An antibody Fv against a group 1 truncated hemoglobin

The surface covered by this antibody Fv lay on a group 1 truncated hemoglobin from Actinomycetes. It spanned several helices and their connecting loops, mixing exposed leucine and valine side chains with charged residues and accessible backbone. All structures and binding changes described here were computed, not measured.

Target sequence: MGEDTSDYERIGGGEAVRQVVGRFYELVLADPELADYFVGSDLVRLKRHQALLISQVLGGPAEYDGRALGAAHRGMGISSEHFGRVVVHLVAALREARVSEDIIGRVGDVLGGTKTEIVEA

Starting binder: VH: QVQLVQSGAEVKKPGASVKVSCKASGYTFTSYSIHWVRQAPGQGLEWMGYIIPKNGNTKYHQNFKDRVTMTRDTSISTAYMELSRLRSDDTAVYYCARLLRVGGILVGFEYWGQGTTVTVSS VL: DIVMSQSPSSLSASVGDRVTITCKSSQSVYFEDLNKNWLAWYQQKPGKSPKLLIYWASSLQSGVPDRFSGSGSGTDFTLTISSLQPEDFATYYCQQIMGALTFGQGTKLEIK

Computed backbone of the complex, before any changes:
């Protein structure tokens, strides 16, 4: 709404971020192209790191270093093509939470910057 | 119906390598990962890792990471597991297995190969 | 890794008995986003591959007799066989798929 309100506050704060992350994992784990990447991973840790990253991107209270996201994904081996599908699901989850396209665009830009740490880990 | 058929028994000496095959039929091979699980005589089941046949990506359990290689040949719907620098405690039955999904959600291993006995002895 | 501990390691029972096998995990295997306990039970007979009995802690796999049931949530799980049949003498394993896939050490069920 106003320029003084963070994107994080505008979408509903920590509860909204948790809803988005939860929905994102529902979509990803139901996608037969992606689900197997997550088998054997510490999903609790991955969800925590993703929530922190999204909170930071949206101007929330979290301080989050992209290196921790890379470390949490170590050994997954996600291809560039499949990274794109992951982003599509995150965008879908954000849209379902009624996040504006402006905010979705900023999340996408930040995730594009983290791609090299995640792809071919 | 889904079927996983493995190569026959192997006898190896310590320090050698073994390569076990797993031929899949009855489903789209590239749509599901192939997992490998072993069982030493009188012991429980030990997950070794998986391969994603569509792109060849693998995930290995840390206990095997330095010695296991999983590959596939999509033209013949076959996955392979190679274990190198064999030791006597690698004597086991090696299974390939595929996960089941219900409503798209992973549940467990419904489909198993018949197992391949690998014996490592002097 | 999530450690899966089964109890007992072995037991003897008679046809018709009610048998209970427990499985404890070192961490929760409840995945709240999907509302599923990612816990499976398998039966294995000598020389055979494991057979899936129960998934999501309590869902009975197709073709498995309804004398088998599963219960529990989070870290504590139970497999129950309500009236043993001769074909039920086998080794039983629990397994989680929440993290790196791990199995319990097994429970050998023998005829008394």
């Amino acid at each position: 709404m106003g320029e003084d309100t963070s994107d994080y506050e505008r979408i509903g704060g920590g509860e909204a971020v948790r809803q988005v992350v939860g929905r994102f994992y529902e979509l990803v784990l139901a996608d037969p192209e992606l689900a197997d990447y997550f088998v054997g991973s510490d999903l609790v840790r991955l969800k925590r790191h993703q929530a922190l990253l999204i909170s930071q991107v949206l101007g929330g209270p979290a301080e989050y270093d992209g290196r921790a996201l890379g470390a949490a994904h170590r050994g997954m081996g996600i291809s560039s093509e499949h990274f794109g599908r992951v982003v599509v699901h995150l965008v879908a989850a954000l849209r379902e939470a009624r996040v504006s396209e402006d905010i979705i665009g900023r999340v996408g830009d930040v995730l594009g910057g983290t791609k090299t740490e995640i792809v071919e880990a | 119906q889904v079927q996983l058929v493995q190569s026959g028994a192997e006898v190896k000496k310590p320090g050698a390598s073994v390569k076990v095959s797993c031929k899949a039929s009855g489903y789209t091979f590239t749509s599901y990962s192939i997992h490998w699980v072993r069982q030493a005589p009188g012991q429980g089941l030990e997950w070794m890792g998986y391969i994603i046949p569509k792109n060849g990506n693998t995930k290995y359990h840390q206990n095997f990471k330095d010695r296991v290689t999983m590959t596939r040949d999509t033209s013949i719907s076959t996955a392979y597991m190679e274990l190198s620098r064999l030791r006597s405690d690698d004597t086991a039955v090696y299974y390939c297995a595929r996960l089941l999904r219900v409503g798209g959600i992973l549940v467990g291993f419904e489909y198993w190969g018949q197992g391949t006995t690998v014996t490592v002895s002097s | 890794d999530i450690v899966m501990s089964q109890s007992p390691s072995s037991l003897s029972a008679s046809v018709g008995d009610r048998v209970t096998i427990t499985c404890k995990s070192s961490q929760s295997v409840y995945f709240e986003d999907l509302n599923k306990n990612w816990l499976a039970w398998y039966q294995q007979k000598p020389g055979k591959s494991p057979k899936l009995l129960i998934y999501w802690a309590s869902s009975l796999q197709s073709g498995v007799p309804d004398r088998f049931s599963g219960s529990g949530s989070g870290t504590d799980f139970t497999l129950t066989i309500s009236s043993l049949q001769p074909e039920d003498f086998a080794t039983y394993y629990c397994q989680q798929i929440m993290g790196a896939l791990t199995f319990g050490q097994g429970t050998k069920l023998e005829i008394k």

Binder positions carry H: for the heavy chain or L: for the light chain, numbered sequentially along each; target residues have no prefix. The template in each round was the best design so far.

Round 1. The substitutions were Y to H at position H:50 and D to I at position L:33. The tyrosine had hydrogen-bonded to the backbone of D36, Y37 and V39, while the aspartate had touched G22 and formed a salt bridge with K47. Given both, the binder was predicted to bind worse. No reliable pose emerged, and losing either set of polar contacts could have been responsible.

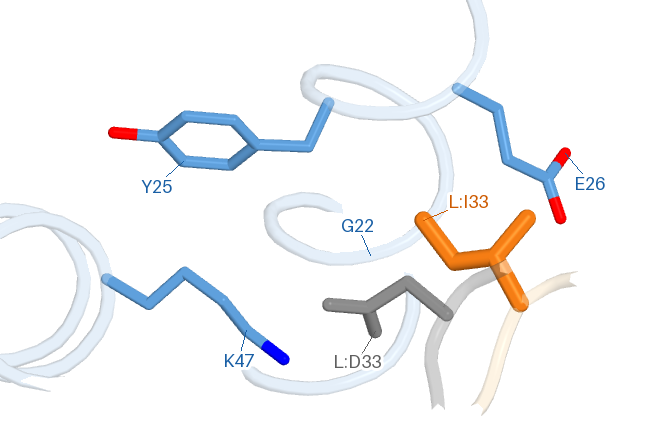
D to I at L:33, laid onto the template's pose near G22, Y25, E26 and K47, with the old side chain gray, the new one orange and target residues blue. Throughout, dashed lines are the polar contacts of just the one model drawn; the text follows the consensus of the predictions, so the two can differ.

Round 2. N to R at position H:55 was paired with M to A at position L:98. The asparagine had hydrogen-bonded to Y37; the methionine had grazed S41, L43 and V44. The pair was a predicted setback for binding. The modelled complex was too uncertain to show why.

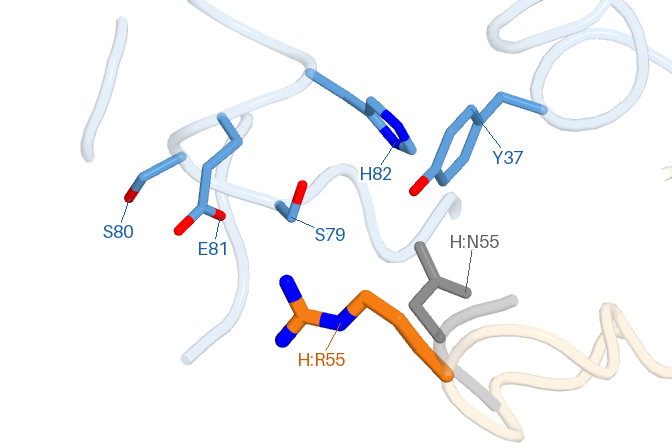
N to R at H:55, near Y37, S79 and H82.

Round 3. D to W at position L:33 replaced the aspartate beside G22 and K47. Binding was expected to fall far below the template's. Although the variant could not be placed reliably, a bulky, uncharged indole probably suited this site poorly.

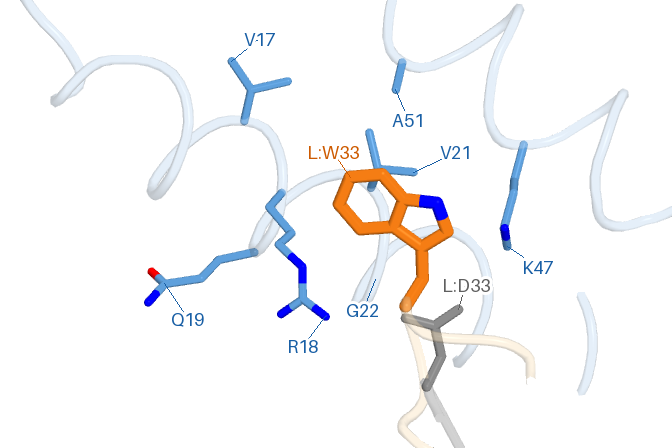
D to W at L:33, near V21, G22 and K47.

Round 4. R to Y at position H:101 accompanied L to V at position L:34. The arginine had rested on P32 and paired with D36, and the leucine had lain against E26 and L29. So altered, the binder was predicted to bind far worse. Without a dependable structure, the lost charge and the shortened hydrophobic side chain both remained possible causes.

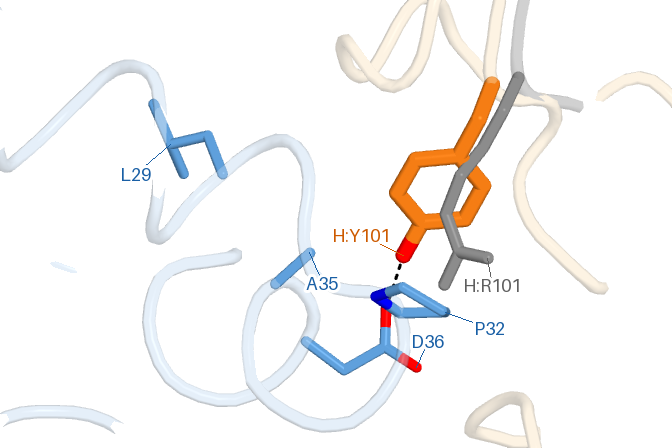
R to Y at H:101, near P32, A35 and D36.

Round 5. F to D at position L:31 came with G to S at position L:99. The phenylalanine had covered L29, L43 and K47, while the glycine had brushed G40 and S41. Together they were a large computed setback. The pose was uncertain; removing the ring or adding a side chain beside the target's loop might have caused the loss.

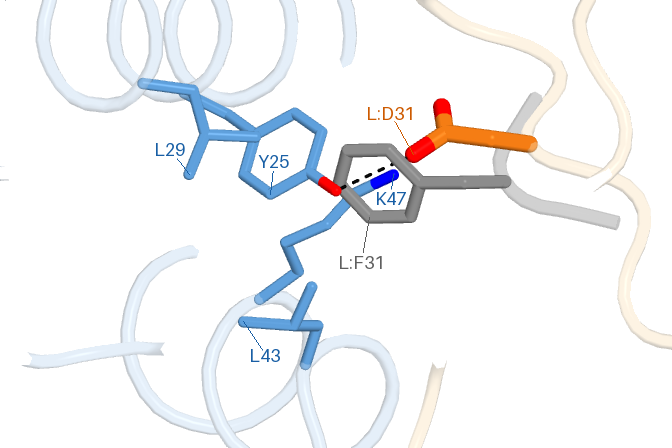
F to D at L:31, near Y25, L29, L43 and K47.

Round 6. I to V at position H:52 was combined with R to T at position H:101. The isoleucine had contacted D36 and Y37, the arginine P32 and D36. Binding was expected to decrease sharply, so the starting design remained the template. Either shorter side chain might have lost its reach, but no trustworthy pose showed this.

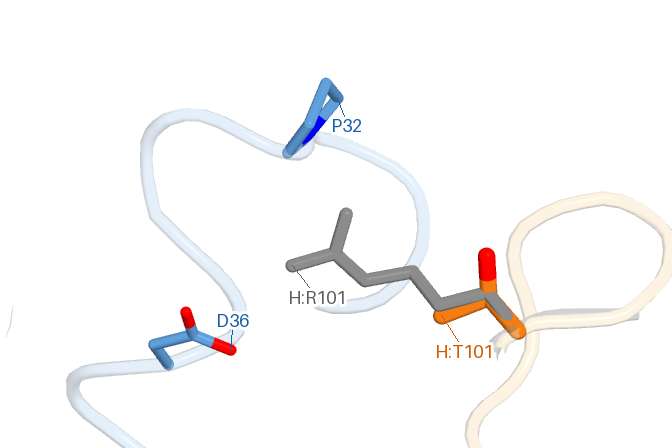
R to T at H:101, laid onto the template's pose near P32 and D36.

Round 7. F to D at position L:31 was joined by D to T at position L:33. The ring had lain against L29, L43 and K47, the aspartate against G22 and K47. With these substitutions the binder was predicted to bind better, and it became the template. L:D31 formed a salt bridge with K47 and a hydrogen bond with Y25, while L:T33 hydrogen-bonded to K47 and touched G22, Y25 and E26. Elsewhere, L:L34 reached Y25 and L:M98 gained a backbone hydrogen bond with L43, although H:R101 lost its salt bridge and L:W38 its contact with L29. The new polar network plausibly outweighed those losses.

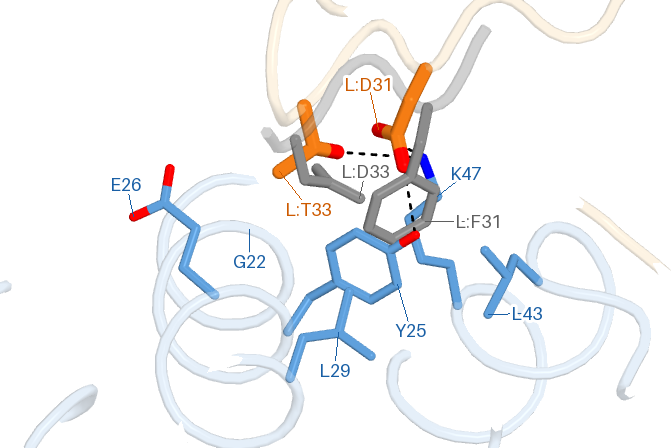
F to D at L:31 and D to T at L:33, near G22, Y25, L29 and K47.

Round 8. G to R at position H:103 was tried with T to S at position L:33. The glycine had made no lasting target contact; the threonine had touched G22, Y25 and E26 and hydrogen-bonded to K47. This was a large predicted setback, with no reliable pose. Arginine may have disturbed the third heavy-chain loop, or threonine's methyl group may have been missed.

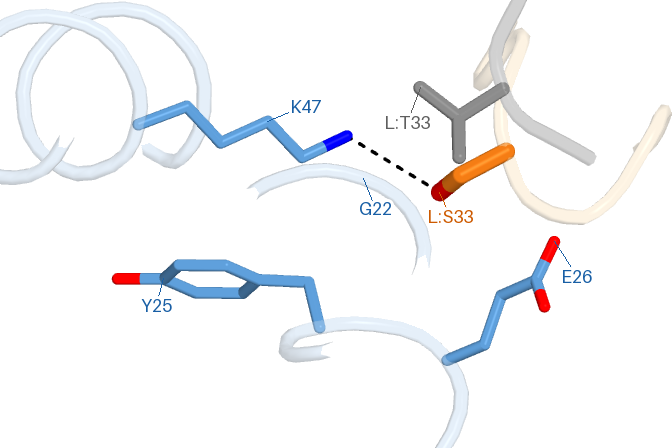
T to S at L:33, near G22, Y25, E26 and K47.

Round 9. I to P at position H:105 replaced a side chain that had rested on L29 and A30. Binding was expected to increase, and the substitution was carried forward. The proline only skimmed L29, but neighbouring H:L106 gained contact with V39. Because proline restricts the backbone, it may have held the loop in a shape that presented this leucine better.

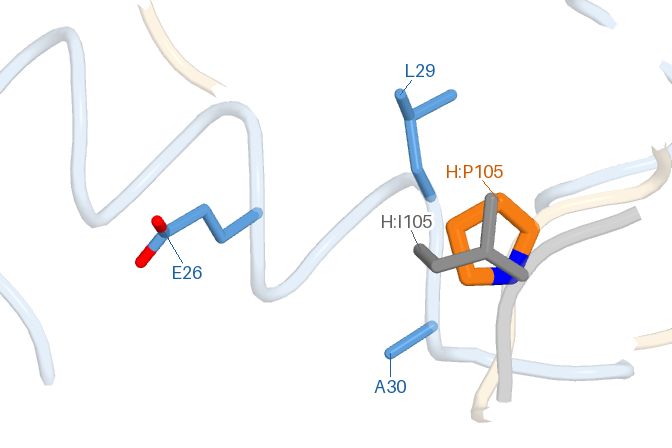
I to P at H:105, near E26, L29 and A30.

Round 10. Y to D at position H:50 replaced the tyrosine that had leaned on V39 and hydrogen-bonded to the backbone of D36, Y37 and V39. The resulting binder was predicted to bind far worse. Aspartate kept no steady contact, and the backbone bonds from L:M98 to L43 and L:A100 to G40 disappeared. The longer tyrosine apparently helped seat both chains against this stretch of the target.

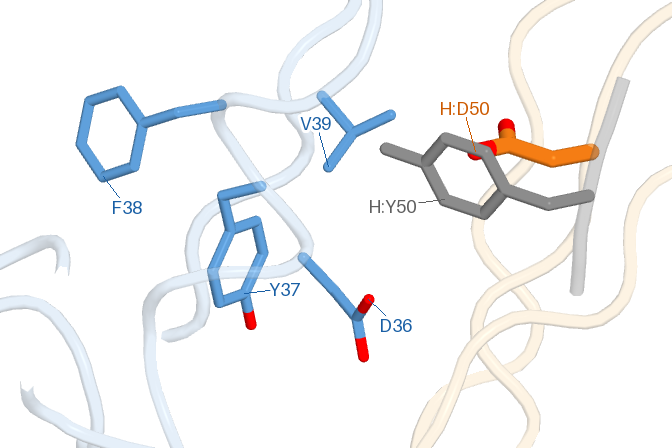
Y to D at H:50, near D36, Y37, F38 and V39.

Round 11. T to D at position L:33 accompanied I to S at position L:97. The threonine had touched G22 and Y25 and hydrogen-bonded to K47; the isoleucine had grazed L43. The pair was a predicted improvement and entered the template. L:D33 kept the packing and joined L:D31 in forming salt bridges with K47, while L:S97 still only brushed L43. Charge pairing was a plausible reason, though neither substitution was isolated. Since the aspartates coexisted here, suspicion for round 5 shifted toward L:S99.

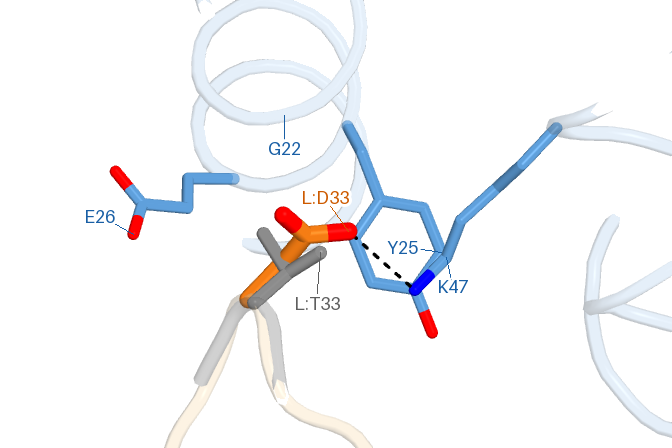
T to D at L:33, near G22, Y25, E26 and K47.

Round 12. E to D at position L:32 shortened a residue with no persistent target contact. Binding was expected to stay about level, and the template was retained. The aspartate scarcely reached K47, so keeping the same charge at this peripheral position probably changed little.

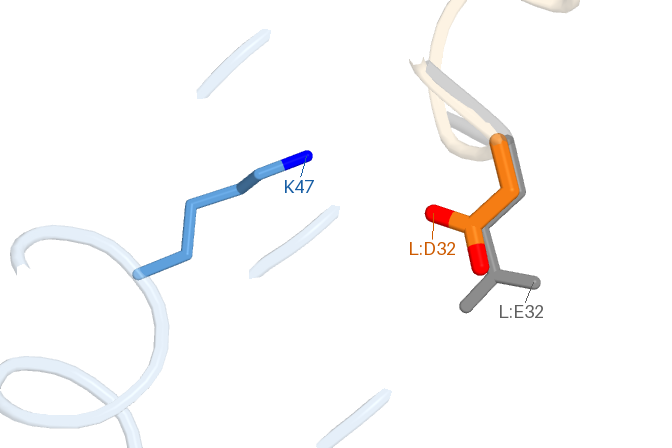
E to D at L:32, near K47.

Round 13. L to I at position H:106 came with M to V at position L:98. The leucine had covered A35, D36 and V39, and the methionine had shared a backbone hydrogen bond with L43. Given both, the binder was predicted to bind far worse. H:I106 retained only V39, whereas L:V98 kept the backbone bond. H:R101 regained its D36 salt bridge and H:P105 settled against L29, without compensating. Branching close to the backbone may have fitted poorly at either position.

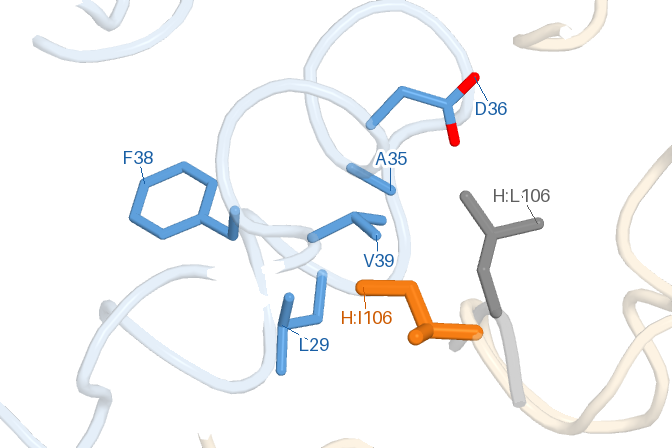
L to I at H:106, near A35, D36 and V39.

Round 14. G to Y at position H:104 added a ring where glycine had lightly touched L29, A30 and A35. The substitution was a computed setback. Tyrosine lay against E26, L29 and A30, H:R101 paired with D36, and L:L34 reached E26, but H:L106 lost its contacts with A35, D36 and V39. The loop seemingly accommodated the ring at the expense of more useful packing.

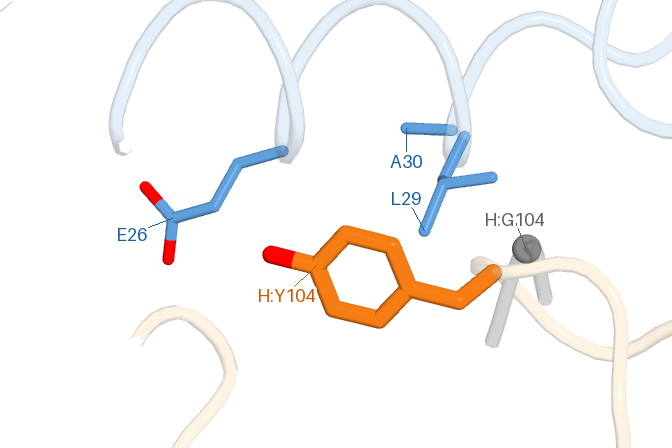
G to Y at H:104, near E26, L29 and A30.

Round 15. N to I at position H:55 replaced the amide that had hydrogen-bonded to Y37. Binding was expected to remain about level, and the template was unchanged. Isoleucine rested against Y37 and H82, suggesting an even trade of hydrogen bonding for packing.

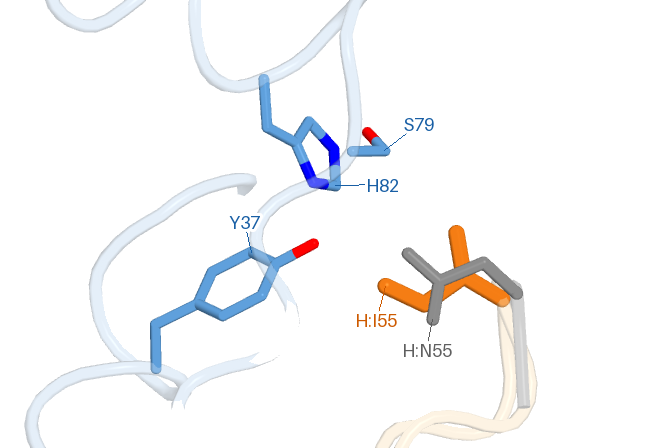
N to I at H:55, near Y37, S79 and H82.

The best design was that of round 11, differing from the start by I to P at position H:105, F to D at position L:31 and I to S at position L:97. It was predicted to bind far better than the start, with an interface modelled at moderate confidence.

Final binder: VH: QVQLVQSGAEVKKPGASVKVSCKASGYTFTSYSIHWVRQAPGQGLEWMGYIIPKNGNTKYHQNFKDRVTMTRDTSISTAYMELSRLRSDDTAVYYCARLLRVGGPLVGFEYWGQGTTVTVSS VL: DIVMSQSPSSLSASVGDRVTITCKSSQSVYDEDLNKNWLAWYQQKPGKSPKLLIYWASSLQSGVPDRFSGSGSGTDFTLTISSLQPEDFATYYCQQSMGALTFGQGTKLEIK

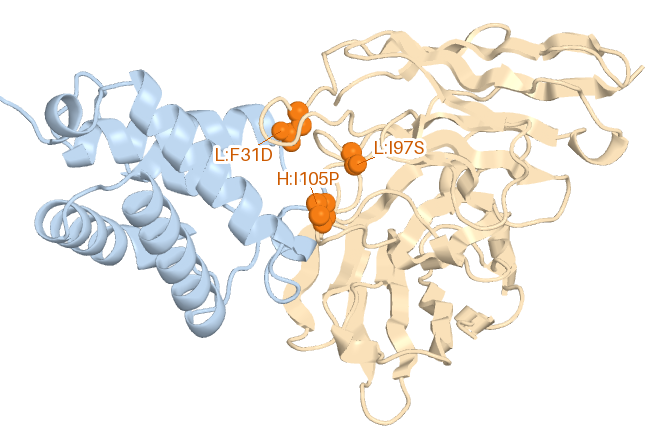
The whole final complex, target pale blue and binder pale orange, with side chains that differ from the start as orange spheres.

The predictions favored a binder that gripped the target from D36 to L43. Tyrosine at H:50 had the clearest support, bonding to exposed backbone. Around it, H:S33 hydrogen-bonded to D36, the backbones of L:A100 and L:M98 met G40 and L43, and H:I52, H:L99, H:L106, L:W38 and L:L101 supplied hydrophobic packing. Near Y25 and K47, they favored short polar side chains at L:31 and L:33, both aspartates in the best design. Glycine at H:104 and proline at H:105 appeared to position H:L106, while H:55 and L:32 tolerated some change. The predictions disfavored tryptophan at L:33, aspartate at H:50 and variants that loosened H:L106, even when these gained contacts elsewhere.